Designing a minibinder against an SprT-like domain

The binder covers a largely hydrophobic surface on an SprT-like domain-containing protein from Pseudomonadota, formed mainly by helices, with a strand and some loops at its margins. It is a 67-residue minibinder that meets this surface with its second and third helices and the loop between them.

Target sequence: MTKKIKELDRIKVGYADIKIERVLASFTKNNADCWGQYLSRESKIEIQKEAQGIDYANTLLHEIIHAIVYLSSLNADGGALKEDDHEEQVTNTITNWLMGVFRDNPQVLDIIKKEVTKL

Starting binder sequence: SDDFLEEVLKEREELNNKPVFKPLKKYLKEFQKELVKKFGKYFSKKQLKEIMAIVLEAIEVIIKNLN

The two are predicted to dock like this:
């Protein structure tokens, strides 16, 4: 049986080691269905099993940005992103921009991959 | 006029000097303009710098975890 290309089951963000799990559960945020969530107390990202391909990549990046916001305390009292609507707008903007850069410039990912494989 | 990207990059000199980061710098300058255009009325310059720092951290996470 041919094994599928391995999805990430964890990711390092700063000092944190964050688990990535595929789940059947539905999420809602601000009265809309979401494909993923970052659970800071559990150091975990959950992504719905329905999210595949580009939707999976987009969702994963979105939740990584939420993790960065949390670990840098920008969503705490006094932080720029304390308001949930502001955090979500900023997260979507960054996610869309980065995904666009990678889609329009696949050579950037190739350069990164070559540097990693030198090890 | 509001070129806070260079201020943020000074705090991340190791990332800024990586060859893999070089092609991203012009896109980051364009993103800085978009960030000011979209969020400049909601956030101070200091807060916009903090948001740009999130972007740089996200790029570093990708670099460190890409296989």

All structures and binding outcomes here come from a predictive model, and none has been measured. Each step makes replacements in the working design, the best binder so far, and is compared with it.

1. Given F31L and E50A, the model expects diminished binding. The binder's Phe31, in helix 2, lies against the target's Thr93, Ile94 and Trp97; leucine reaches only Trp97, and the binder's Val55 also loses that tryptophan. Ala50, in helix 3, still touches the target's Leu74. Thinner packing around Trp97 is a plausible cause, but either replacement could be responsible, and neither is kept.

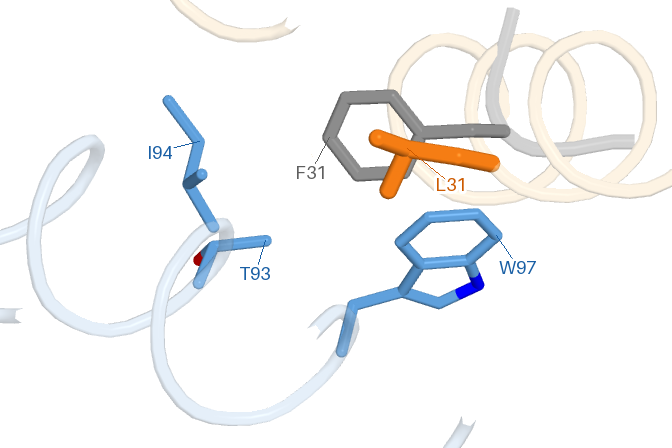
F31L beside the target's Thr93, Ile94 and Trp97, with the old side chain gray, the new one orange and target residues blue. The close-ups each come from a single predicted structure, whose polar contacts are dashed; the text goes by what most predictions agree on, which may be fewer bonds.

2. With F31S, predicted binding goes down sharply. Serine keeps the target's Trp97 but gives up Thr93 and Ile94. A small polar side chain probably leaves uncovered the greasy patch that the ring fills, so Phe31 stays.

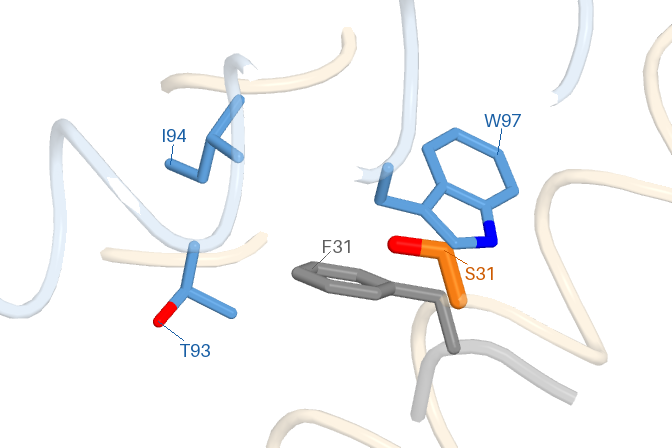
F31S with the target's Thr93, Ile94 and Trp97.

3. After E50M, the computed affinity is much lower. Methionine retains the target's Leu74 and adds Leu81, while the binder's Phe43 loses Leu81. It may compete with that ring, or the exposed glutamate may matter in ways the contacts do not show. Glu50 stays.

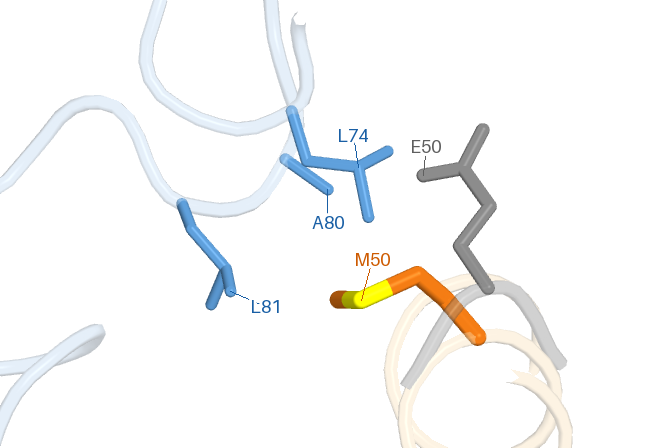
E50M with the target's Leu74, Ala80 and Leu81.

4. The modelled interface after L28F and E50R is far less stable. Phe28, in helix 2, touches the target's Trp97 as leucine does. Arg50 keeps Leu74 and hydrogen-bonds to the backbone of the target's Ser72, and the binder's Ile51 gains Leu81. These contacts do not explain the drop; the charge reversal and the bulkier ring are both suspects. Both replacements are discarded.

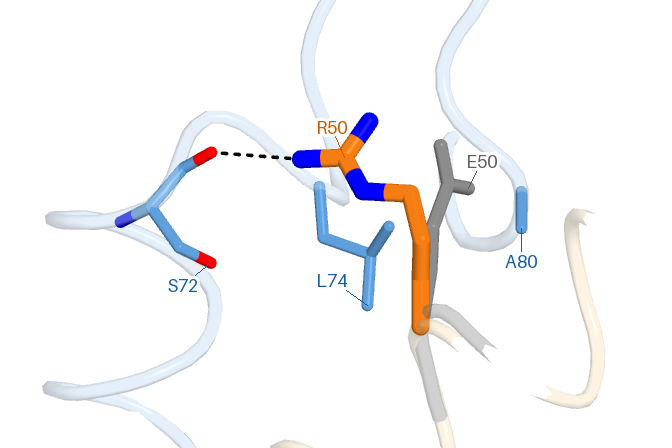
E50R with the target's Ser72, Leu74 and Ala80.

5. What happens to predicted binding with L24M is that it goes up. This helix 2 position trades the target's Val108 for Val101 and Ile112. The binder's Pro23 also gains Ile112, although its Tyr27 loses Trp97 and its Leu66 loses Ile112. The flexible, unbranched methionine presumably fits between these hydrophobic side chains better. L24M enters the working design.

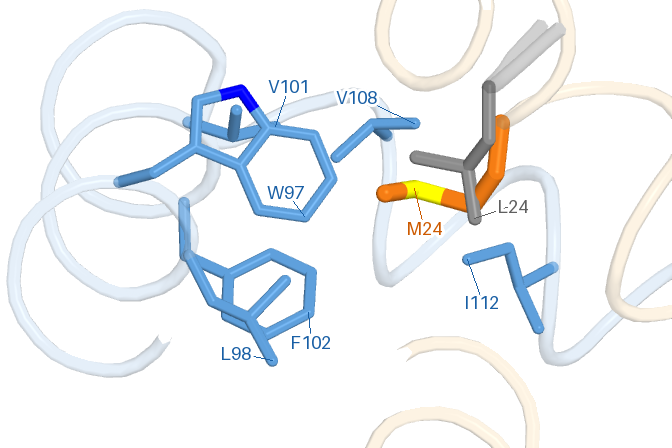
L24M among the target's Trp97, Val101, Val108 and Ile112.

6. Given Y27E and A53K, the model expects essentially unaltered binding. The binder's Tyr27 touches the target's Val101 and hydrogen-bonds to Asn105; glutamate keeps only Val101. Position 53, in helix 3, has no lasting target contact as either residue. The binder's Met24 shifts from Val101 to Trp97, and its Ile62 and Ile63 gain Leu109, perhaps offsetting the loss. The working design is unchanged.

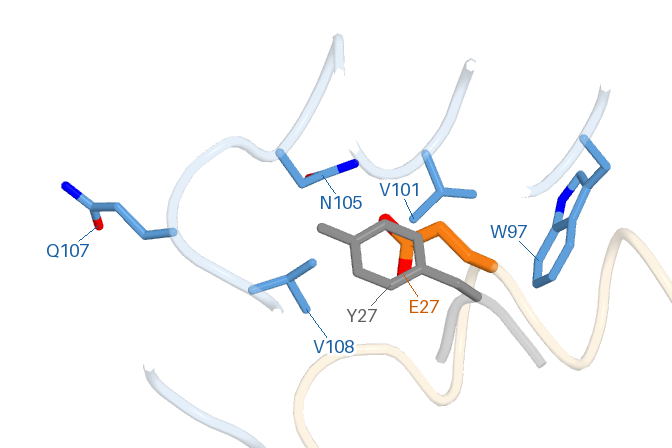
Y27E with the target's Trp97, Val101 and Asn105.

7. With P23L and F39V, predicted binding stays about where it is. In helix 2, position 23 moves from the target's Ile111 and Ile112 to Val108. Val39 only grazes Gln89 and Val90, whereas phenylalanine covers both, along with Thr93. The binder's Tyr42 gains His86 and its Lys64 gains Lys12, while its Met24 and Ile63 lose Ile112. Gains and losses may cancel, and neither replacement is adopted.

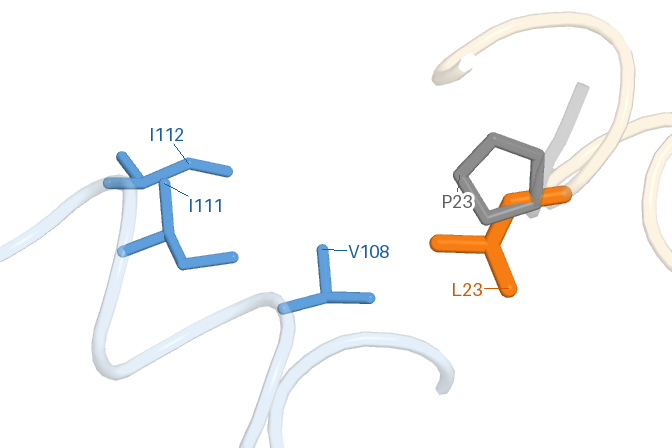
P23L with the target's Val108, Ile111 and Ile112.

8. After F43M and I63L, the computed affinity is lower. From the binder's loop, Phe43 meets the target's Leu81, His86 and Val90, but methionine holds only His86. Leu63, in helix 3, preserves the contact with Ile112. The binder's Tyr27 gains Val108 and its Ile62 loses Phe102. The missing ring is the likelier cause, though this pair cannot establish it. Both are dropped.

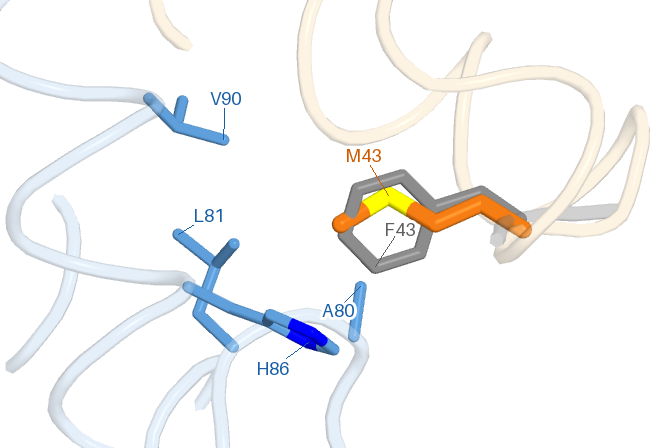
F43M with the target's Leu81, His86 and Val90.

9. The modelled interface after P19D is about as stable as before. The binder's Pro19, early in helix 2, rests against the target's Glu115 and Val116, while aspartate makes no persistent contact. The binder's Lys18 instead touches Val116 and hydrogen-bonds to the backbone of both target residues, which may compensate. Pro19 remains.

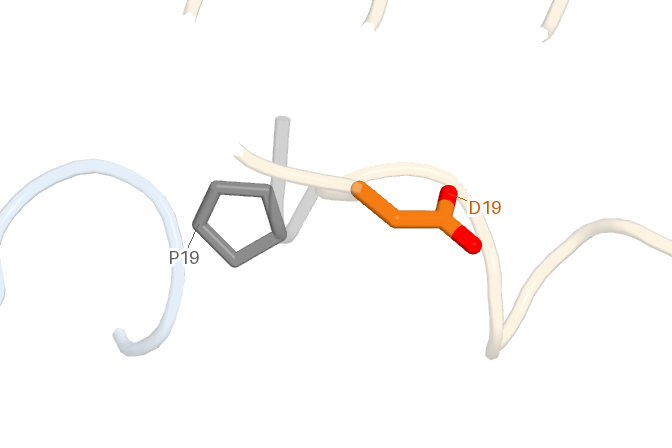
P19D, with the old binder laid onto the new pose and no target residue near enough to draw.

10. What happens to predicted binding with F43V is that it goes down. Valine lets go of the target's Leu81, His86 and Val90. This lone replacement suggests that the loop needs a large side chain to reach them, and Phe43 is retained.

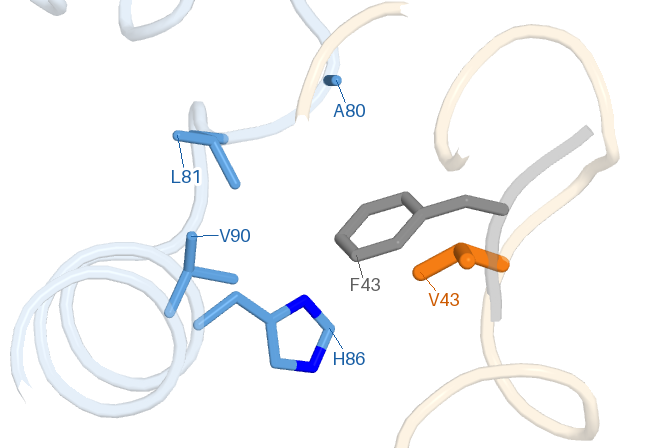
F43V with the target's Leu81, His86 and Val90.

11. Given F43I and E50P, the model expects greatly diminished binding. Ile43 merely brushes the target's Val90. Pro50 still meets Leu74, but proline lacks the amide hydrogen for a helical hydrogen bond and may distort helix 3. Farther away, the binder's Pro23 loses Ile111 and Ile112, and its Met24 loses Ile112. Both replacements could contribute, and both are set aside.

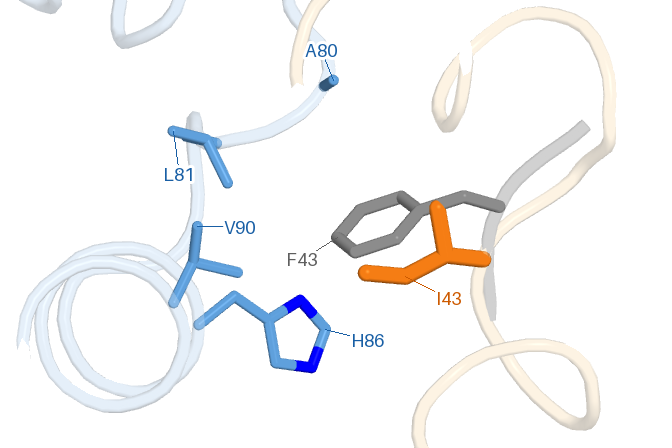
F43I with the target's Leu81, His86 and Val90.

12. With F31M and F43M, predicted binding goes down. Met31 keeps the target's Ile94 and Trp97 but not Thr93, and Met43 touches only Ala80. The binder's Tyr27 and Glu30 gain Trp97 as its Leu28 and Val55 lose it, and its Leu35 picks up Thr93. This reshuffling apparently cannot substitute for the flat rings, although their separate shares are unknown. Both phenylalanines stay.

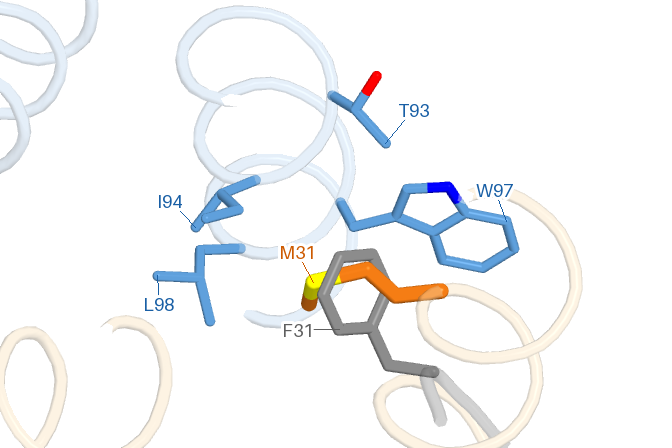
F31M with the target's Thr93, Ile94 and Trp97.

13. After I54V and I62F, both in helix 3, the computed affinity is higher. Val54 keeps the target's Ile68 and Val69 and releases Leu74. Phe62 retains Leu61 and Phe102, and exchanges Leu98 for Ala57 and Met99. The binder's Ile59 gains Trp97, its Ile63 gains Phe102 and its Asn65 gains Leu8, while its Met24 loses Val101 and its Val61 loses Val13. The ring may fill a hydrophobic pocket more fully, or the smaller valine may let the helix settle. The pair joins the working design, with the credit undivided.

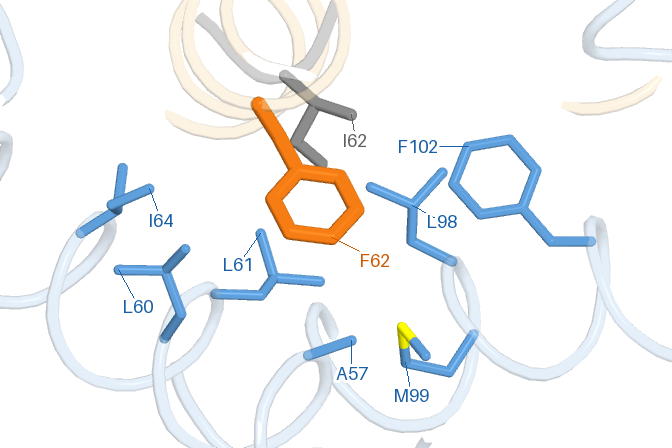
I62F among the target's Ala57, Leu61, Leu98, Met99 and Phe102.

14. The modelled interface after Y27F and E57K is roughly as stable as before. Phe27 still touches the target's Val101 and Asn105 but lacks the hydrogen bond. Lys57, in helix 3, lies against Ile68 just as glutamate does, probably through its aliphatic stem. As in step 6, the bond to Asn105 looks dispensable. Neither replacement is carried forward.

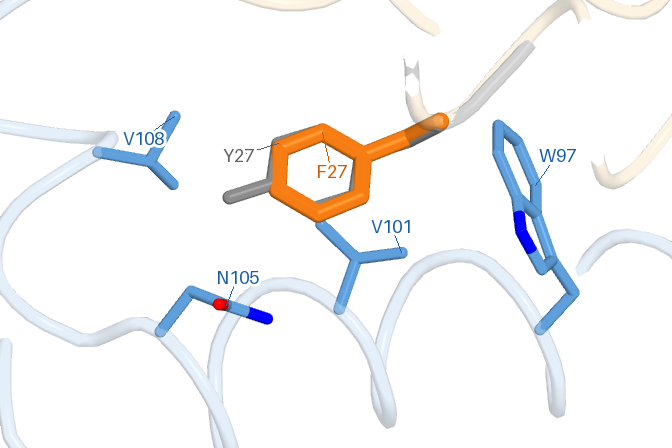
Y27F with the target's Val101 and Asn105.

15. What happens to predicted binding with I51S and F62W is that it falls steeply. The model cannot place this binder reliably, so its new contacts are unknown. In the working design, Ile51 of helix 3 covers the target's Leu81 and Val90, and Phe62 sits among Ala57, Leu61, Met99 and Phe102. Serine may remove needed hydrophobic bulk, tryptophan may overfill the pocket, or both. The pair is rejected.

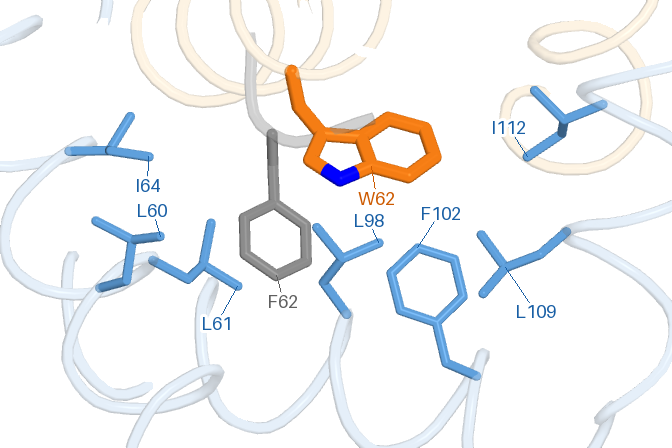
F62W, with the variant laid onto the earlier design's pose, near the target's Leu61, Leu98 and Phe102.

16. Given P23I and E57K, the model expects much the same binding. Ile23 meets the target's Ile111, Ile112 and Glu115 as proline does, and Lys57 again keeps Ile68. The binder's Tyr27 gains Val108 and its Val61 regains Val13, while its Pro19 loses Val116. Both positions seem tolerant, and the working design stands.

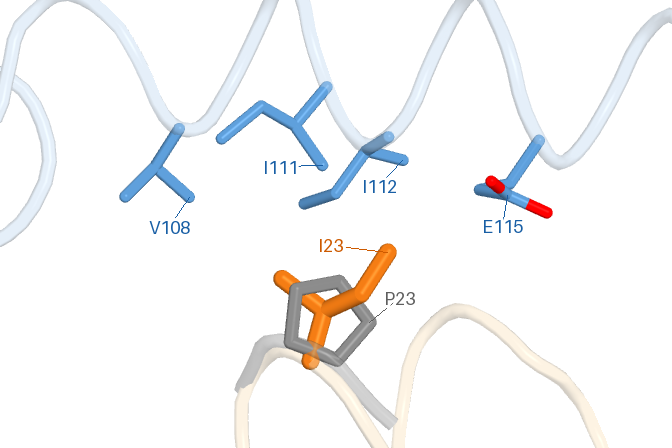
P23I with the target's Ile111, Ile112 and Glu115.

The best design overall carries L24M, I54V and I62F. It is predicted to bind better than the starting binder, with a confidently modelled interface.

Final binder sequence: SDDFLEEVLKEREELNNKPVFKPMKKYLKEFQKELVKKFGKYFSKKQLKEIMAVVLEAIEVFIKNLN

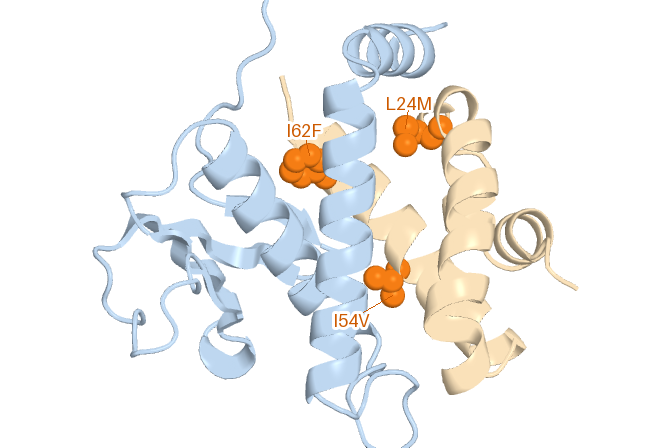
The whole final complex, with the target pale blue, the binder pale orange and the side chains that differ from the start as orange spheres.

On this target, the predictions favor well-fitted hydrophobic side chains along the whole interface. The binder's Phe31 against the target's Thr93, Ile94 and Trp97, and its Phe43 against Leu81, His86 and Val90, are best left as rings, since every variant replacing either fares worse. Methionine is preferred to leucine at binder position 24, near the target's Ile112. Val54, beside the target's Ile68 and Val69, is favored together with Phe62, in the pocket around Leu61 and Phe102.

The predictions also favor keeping the binder's Glu50, although its contact with the target's Leu74 does not explain why and only methionine is tested there alone. They argue against combining serine at binder position 51 with tryptophan at 62. Binder positions 19, 23, 27, 39, 53 and 57 appear more forgiving, mostly on the evidence of paired replacements, but no variant changing them improves predicted binding.